A lone phenylalanine lies among the many acidic side chains of this site on a DUF6894 domain-containing protein from Alphaproteobacteria. The binder facing it is a nanobody (VHH) of 124 residues.

Target sequence: MPRYYFDAYDQSDLTRDEEGIHCDLRSEIQERAIDALPDMARDALPNGPNHDFRIQVRDESDRVVFRATLTLTSEWFEGGPAR

Starting binder: QVQLVESGGGLVQAGGSLRLSCAASGRTSSINAMGWFRQAPGKEREFVAAIKLSSGRTYYADSVKGRFTISRDNAKNTVYLQMNSLKPEDTAVYYCAAQGNYLPYFGESYADYWGQGTQVTVSS

Predicted starting complex, target first:
């Protein structure tokens, strides 16, 4: 059964997955990777106008097979409060 | 530090039910997921079920899916494992565990805190 490794990035902070989990389906890999992103964002935000979160999935040959990224960008326009 | 205290184990006949509880105390804000592993004599410890504390999303091992239900009471920092339709092969020591990182599964090596375990014995 193939094993996959889910590395988590909060900006440049890497949590490397050295245990891995067996997954048989692409959809399972996708759902697990994407599902981690809201939890990371809930704990880290707000924290500046721009912030990237990423889950990168590796196979047993250390080859990246899937990546999911959640990006926050924000900006002010005229008409907002001065401060 | 986080402390985990299990309860609810015991002896039950096949087809019966048990409900395990795990209460967390201490720095519980550092925990992202809680769940259960089990270990039968002479076997490796295996994943049973987990719940993400923020979303309530649940995960189950195939061997227990449809029979076991994990749930949470965030006000009490407690998770529950309702075990229905119990079989002799469910006999094991059940360990509560807590994971602080955001990895998208409940990994044995990433569980930062463990309970002492509670025995579940299912007789035929």
């Amino acid at each position: 059964m193939p094993r996959y490794y889910f590395d988590a990035y909060d900006q440049s902070d890497l949590t490397r997955d050295e245990e891995g989990i067996h997954c048989d389906l692409r959809s399972e890999i996708q759902e697990r990777a994407i599902d981690a992103l809201p939890d990371m964002a809930r704990d880290a935000l707000p924290n500046g106008p721009n912030h990237d979160f990423r889950i990168q999935v590796r196979d047993e040959s250390d080859r990246v097979v899937f990546r999911a990224t959640l990006t926050l960008t924000s900006e002010w326009f005229e008409g907002g409060p001065a401060r | 530090q986080v402390q985990l205290v299990e309860s609810g184990g015991g002896l039950v006949q096949a087809g019966g039910s048990l409900r395990l509880s795990c209460a967390a105390s201490g720095r519980t804000s550092s925990i992202n997921a809680m769940g259960w592993f089990r270990q039968a004599p002479g076997k490796e410890r295996e994943f049973v079920a987990a719940i993400k504390l923020s979303s309530g999303r649940t995960y189950y091992a195939d061997s227990v899916k449809g029979r076991f239900t994990i749930s949470r009471d965030n006000a009490k920092n407690t998770v529950y494992l309702q075990m229905n339709s119990l079989k002799p092969e469910d006999t094991a020591v059940y360990y509560c565990a807590a994971q602080g990182n955001y990895l998208p599964y409940f990994g044995e090596s990433y569980a930062d805190y463990w309970g002492q375990g509670t025995q579940v014995t299912v007789s035929s």

Numbering runs sequentially along each chain and follows no antibody scheme. Every structure and every effect on binding described here comes from computation, not experiment.

The phenylalanine, target F6, sits on a strand. Nearby are a loop carrying D17, E18, E19, G20 and I21, and a helical surface carrying R32, D35, A36, D39, M40, R42 and D43. The binder's CDR2 meets the helical surface, where its K52 forms salt bridges with D35 and D39, while CDR3 spans helix, strand and loop.

Each mutant is made from the reference, meaning the best design so far, and replaces it only if predicted to bind better.

## Mutant 1: Y105→R and Y110→F

In CDR3, binder Y105 rests against target F6, D17, G20 and I21, with hydrogen bonds to D17 and the G20 backbone. Binder Y110 hydrogen-bonds to D17 and the backbone of E18 and E19. How does a mutant with Y105→R and Y110→F bind?

Prediction: More weakly than the reference. It cannot be placed reliably on the target. Losing the ring at 105 or the hydroxyl at 110 could be responsible, but the pair does not separate them.

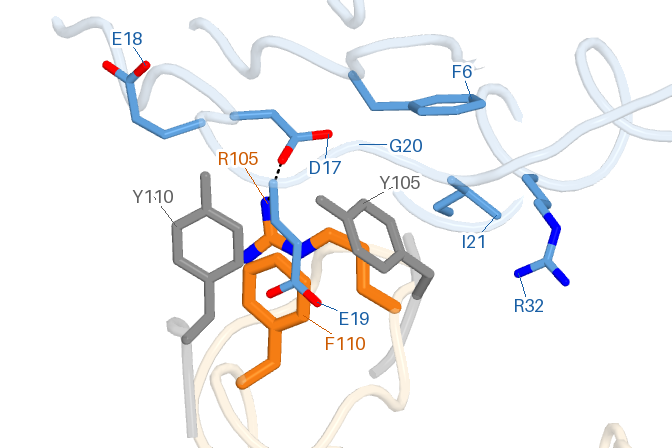
Y105→R and Y110→F near target F6, D17, E19 and I21, with old side chains gray, new ones orange and target residues blue. The close-ups each come from a single predicted structure, whose polar contacts are dashed; the discussion ignores those that don't recur across predictions.

## Mutant 2: Y110→V

Binder Y110 lies against target D17 and E19 as well as hydrogen-bonding to their loop. What should we expect from Y110→V alone?

Prediction: Binding is likely comparable, and the reference stays. Valine has neither ring nor hydroxyl, which suggests that both are dispensable here, although the mutant's pose is uncertain.

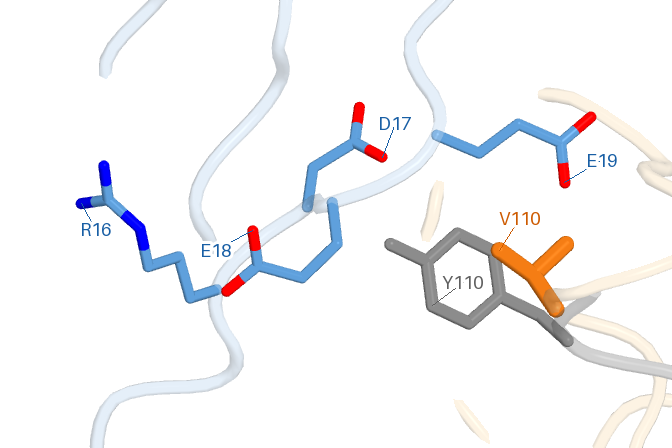
Y110→V beside target R16, D17, E18 and E19.

## Mutant 3: Y59→W

Binder Y59, in CDR2, hydrogen-bonds to target D35. Say we make Y59→W: gain, loss or no real change?

Prediction: Gain, and this mutant becomes the reference. Tryptophan gives up the hydrogen bond and only grazes target R32 and D35. Its broader ring might support the neighboring binder loops, but such light contacts do not explain the improvement.

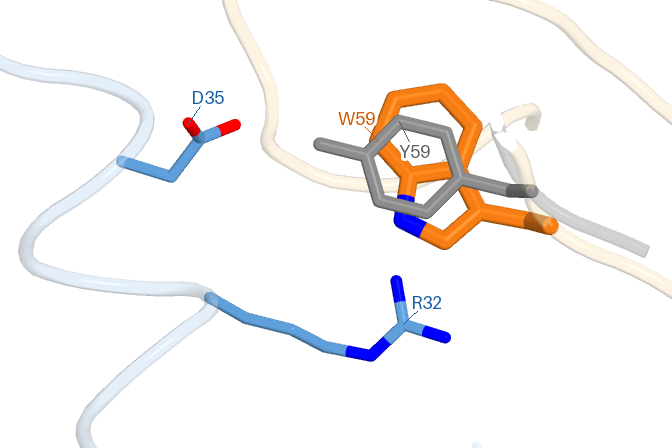
Y59→W beside target R32 and D35.

## Mutant 4: Y105→F

Binder Y105 now lies against target D17, E19, G20 and I21, still hydrogen-bonding to D17 and the G20 backbone. Does Y105→F help, hurt or make no difference?

Prediction: It hurts, and no dependable pose emerges. Phenylalanine keeps the ring and lacks only the hydroxyl, so a hydrogen-bonding group probably matters at this position.

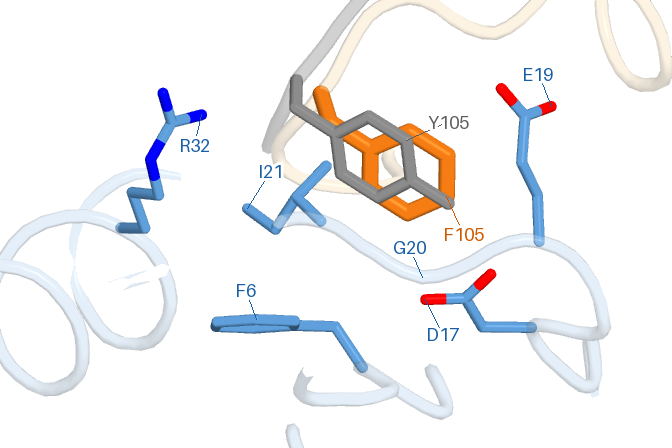
Y105→F among target F6, D17, G20 and I21.

## Mutant 5: P104→N

Binder P104, in CDR3, nestles against target F6, R32 and A36, and its backbone hydrogen-bonds to R32. Would P104→N outcompete the reference?

Prediction: No, it would plausibly lose. Its placement is unresolved. Proline both restrains the loop and offers a compact nonpolar surface to F6 and A36, and the polar, more flexible asparagine probably does neither well.

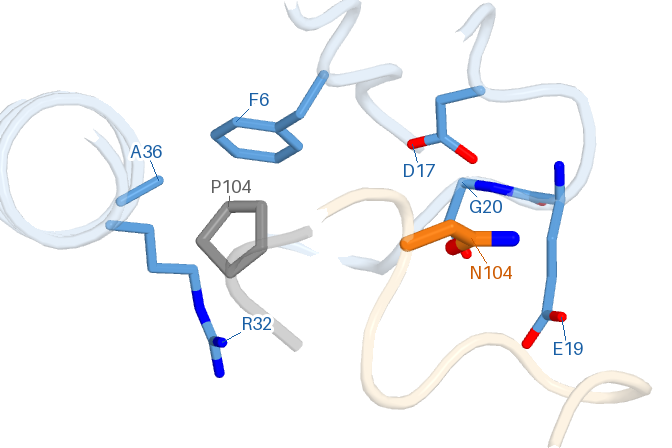
P104→N, laid onto the earlier design's pose, near target F6, R32 and A36.

## Mutant 6: Y110→G

Binder Y110 still touches target E19 and hydrogen-bonds to D17 and the loop backbone. How does the mutant bind when Y110→G removes the side chain altogether?

Prediction: About as the reference does, so the change is not kept. Glycine only brushes E19, and binder P104 loses contact with target A36. As with valine, the tyrosine's bonds seem to add little, perhaps because water can satisfy the same groups.

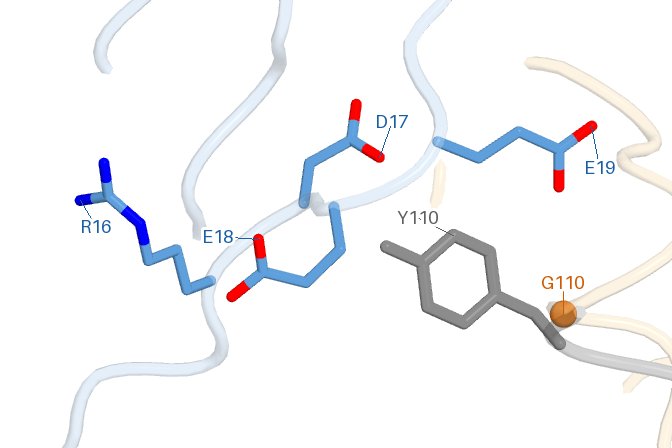
Y110→G beside target R16, D17, E18 and E19.

## Mutant 7: Y105→K

Binder Y105 holds its ring against target G20 and I21 while bonding to the acidic D17. What is the expected outcome of Y105→K?

Prediction: Binding is likely impaired, with no trustworthy pose. Lysine could in principle pair with D17, but a flexible charged chain seems a poor substitute for a flat ring that holds a polar group in place.

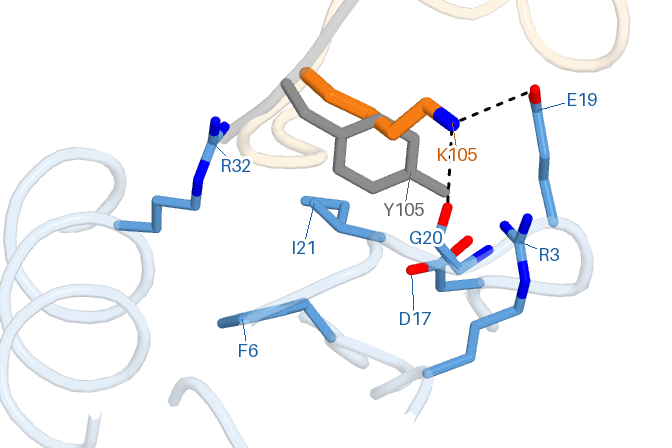
Y105→K among target F6, D17, E19, G20 and I21.

## Mutant 8: Y102→W and Y110→A

Binder Y102, in CDR3, lies along target D39, M40 and D43 and hydrogen-bonds to D43. Binder Y110 bonds to the loop around D17. Do Y102→W and Y110→A bring gain, loss or no real change?

Prediction: Loss, and the pose is in doubt. Since position 110 tolerates valine and glycine, suspicion falls on the tryptophan, which may be too bulky or unable to reach D43. Neither change is tested alone, however.

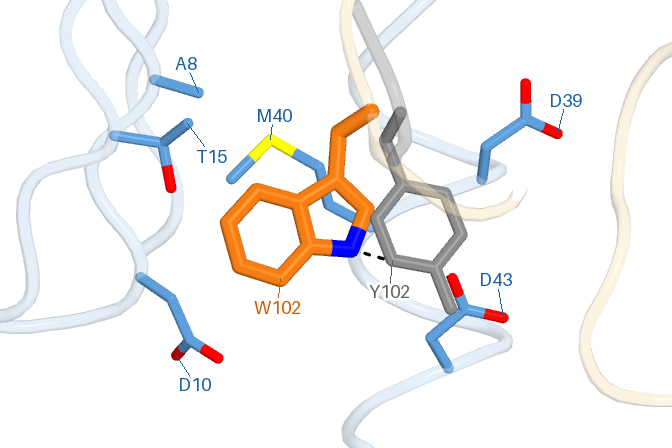
Y102→W near target D39, M40 and D43.

## Mutant 9: G107→W

Binder G107, in CDR3, makes only glancing contact with target E19. Is G107→W helpful, harmful or neutral?

Prediction: Harmful. The mutant has no well-defined position on the target. There may be no room for a large ring, or the loop may need a backbone shape that glycine adopts most easily.

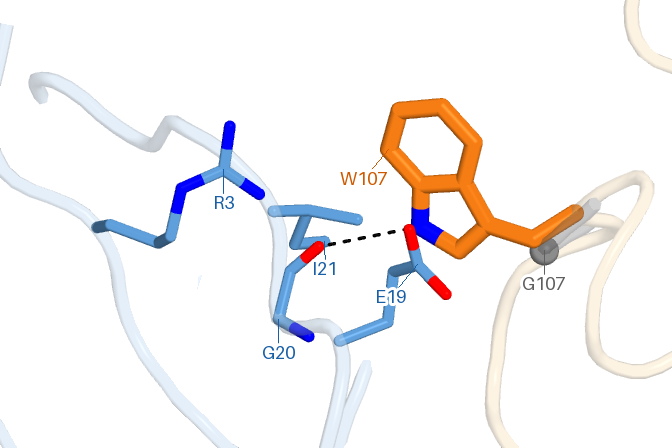
G107→W near target R3, E19, G20 and I21.

## Mutant 10: Y105→F and Y110→S

Binder Y105 and Y110 both hydrogen-bond to target D17 and to the backbone of its loop. Would a mutant with Y105→F and Y110→S outcompete the reference?

Prediction: No, it would probably lose. Its contacts cannot be read with confidence. Y105→F is unfavorable by itself and could account for the result, and serine at 110 does not rescue it.

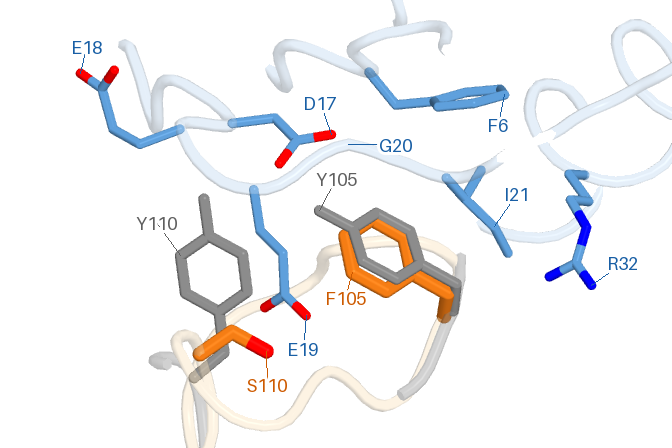
Y105→F and Y110→S near target D17, E18, E19, G20 and I21.

## Mutant 11: E108→N

Binder E108, in CDR3, hydrogen-bonds to target E19 through its own backbone. How does the E108→N mutant bind?

Prediction: More weakly than the reference, with an unsettled pose. Asparagine could make the same backbone bond, and it removes a negative charge near an acidic loop, so the contacts do not explain the loss. The glutamate may help shape CDR3.

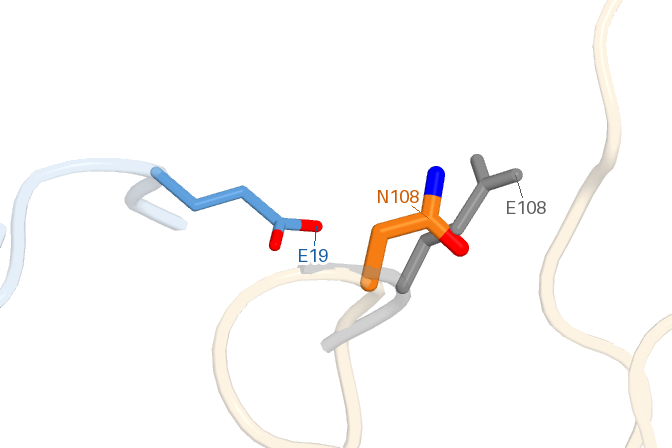
E108→N beside target E19.

## Mutant 12: Y102→E

Binder Y102 covers target M40 and D39 and hydrogen-bonds to D43. What should we expect from Y102→E?

Prediction: Likely poorer binding, and no reliable placement. Glutamate would put a negative charge beside D39 and D43 while removing the ring from M40, and either could be costly.

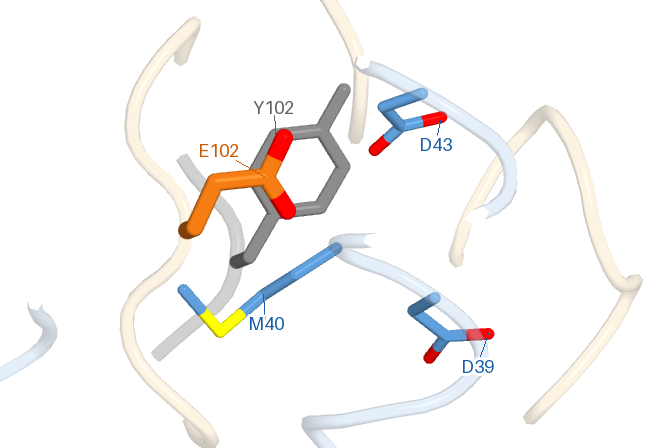
Y102→E beside target D39, M40 and D43.

## Mutant 13: P104→E and Y110→K

Binder P104 sits against target F6, R32 and A36, and binder Y110 against E19. Say we make P104→E and Y110→K: gain, loss or no real change?

Prediction: Loss. Opposite charges are available at R32 and E19, yet no convincing pose forms. Given the asparagine result, replacing the proline is the likelier cause, though the lysine may contribute.

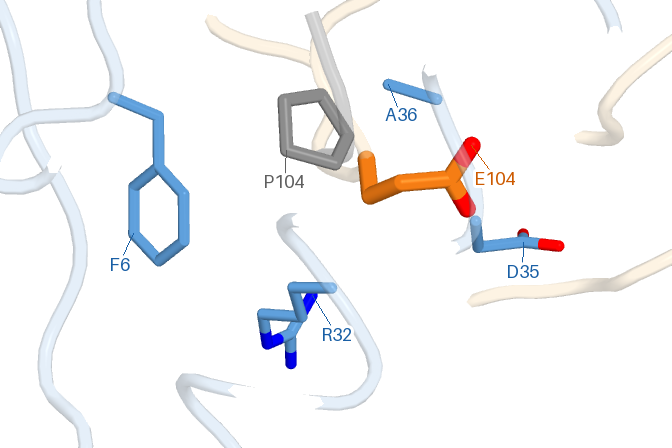
P104→E near target F6, R32, D35 and A36.

## Mutant 14: W59→Y and Y105→K

Binder W59 lightly touches target R32 and D35, while binder Y105 bonds to D17 and G20. Does combining W59→Y with Y105→K help, hurt or make no difference?

Prediction: It hurts badly, and the pose is unreliable. The drop is larger than with Y105→K alone, which fits the earlier preference for tryptophan at 59.

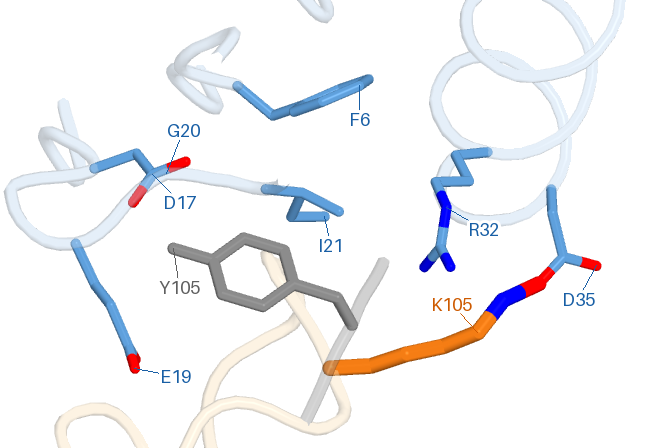
Y105→K near target F6, D17, G20 and I21.

## Mutant 15: S54→R

Binder S54, in CDR2, hydrogen-bonds to target D39. Would S54→R outcompete the reference?

Prediction: Yes, plausibly, and it becomes the reference. Arginine lies against target R42 and forms a salt bridge with D43, so its reach and charge probably suit this acidic helix. Elsewhere, binder S109 gains contact with E19, P104 loses A36, and Y110 loses its bonds to D17 and the E19 backbone.

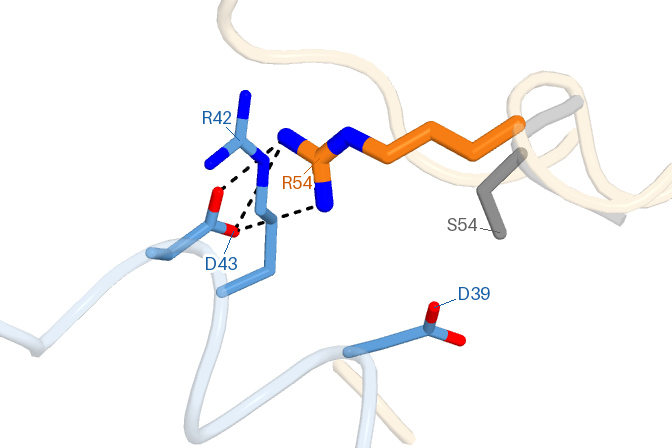
S54→R beside target D39, R42 and D43.

## Mutant 16: Q99→R

Binder Q99, in CDR3, has no lasting contact with the target. How does the Q99→R mutant bind?

Prediction: More tightly than the reference, and the change is kept. Arginine makes no lasting contact either, and binder R54 now sits close to the like charge of target R42, so the contacts offer no explanation. Long-range attraction to the acidic target or an effect on loop shape is possible.

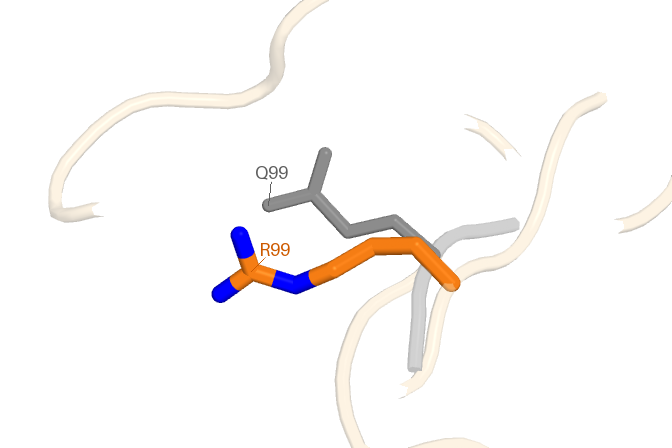
Q99→R, with no target residue close enough to be drawn.

## Mutant 17: R57→S and Y105→H

Binder R57, in CDR2, forms salt bridges with target E31 and D35. Binder Y105 bonds to D17 and G20 and touches E19 and I21. What is the expected outcome of R57→S with Y105→H?

Prediction: Binding is likely improved, and both changes enter the reference. Serine gives up the salt bridges and merely skims D35. Histidine keeps the hydrogen bond to D17 and lies against D17, G20 and I21, though the G20 backbone bond is gone. Binder L103 gains contact with target T15, and P104 regains A36.

Unlike phenylalanine, lysine or arginine, histidine combines an aromatic ring with a hydrogen-bond donor, which may be why it is accommodated. Neither change can be credited alone.

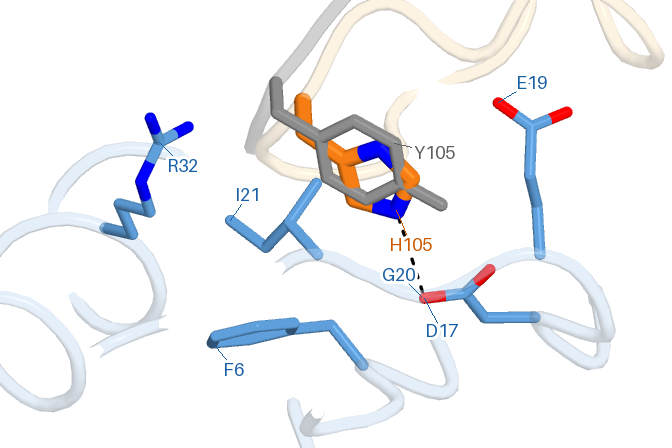
Y105→H among target F6, D17, G20 and I21.

## Mutant 18: L103→Q

Binder L103, in CDR3, rests against target T15 and D17. Does L103→Q bring gain, loss or no real change?

Prediction: A large loss, so leucine stays. Glutamine keeps contact with D17 but loses T15, and binder P104 again slips away from A36. Leucine's branched, nonpolar side chain probably helps seat this stretch of CDR3.

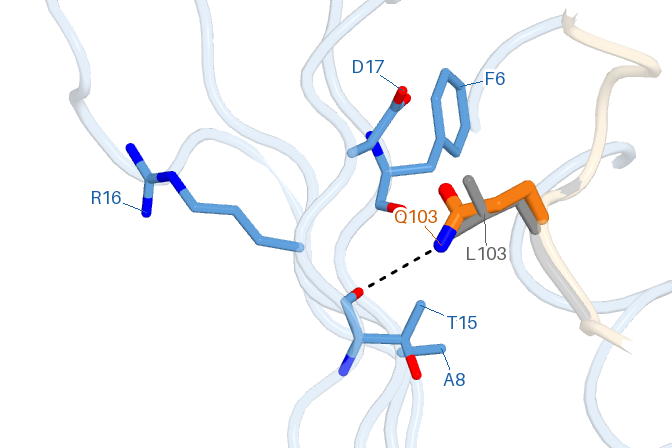
L103→Q near target F6, A8, T15 and D17.

## The resulting design

The best design overall is mutant 17, which carries S54→R, R57→S, Y59→W, Q99→R and Y105→H. It is predicted to bind far better than the starting nanobody, and its modelled interface is confident.

Final binder: QVQLVESGGGLVQAGGSLRLSCAASGRTSSINAMGWFRQAPGKEREFVAAIKLRSGSTWYADSVKGRFTISRDNAKNTVYLQMNSLKPEDTAVYYCAARGNYLPHFGESYADYWGQGTQVTVSS

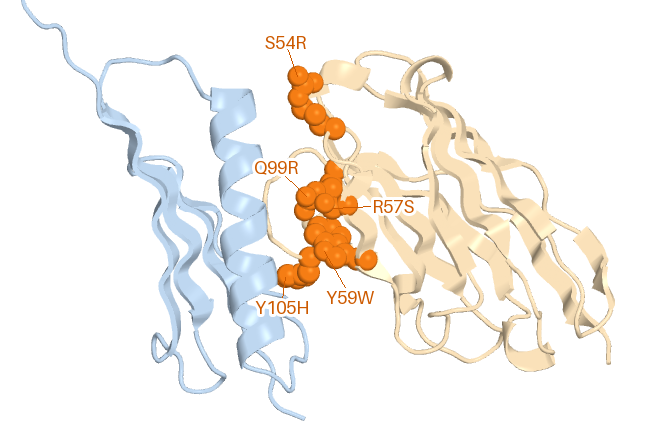
The final complex, with the target pale blue, the binder pale orange and side chains that differ from the start as orange spheres.

## What this target wants

The predictions favor an interface built on binder residues 102 to 105. Position 102 suits tyrosine, covering target M40 and bonding to D43. Position 103 suits nonpolar leucine against T15 and D17, and 104 suits proline against F6, R32, A36 and I55. Position 105 appears to need a ring that can also hydrogen-bond to D17, such as tyrosine or, alongside S57, histidine.

Along the acidic helix, the models favor positive side chains at 52 and 54. K52 pairs with target D35 and D39, though it is never varied. R54 lies against R42, but its salt bridge to D43 is absent from the final model. Charge pairs are not all essential, since the best design does without those of R57. W59 and R99 are favored for reasons their contacts leave open.

Binder E108 and S109 hold target E19, largely through their backbones, while position 110 tolerates much smaller residues. The predictions argue against an acid at 102, polar replacements at 103 or 104, a flexible cation or a purely nonpolar ring at 105, a bulky ring at 107 and asparagine at 108.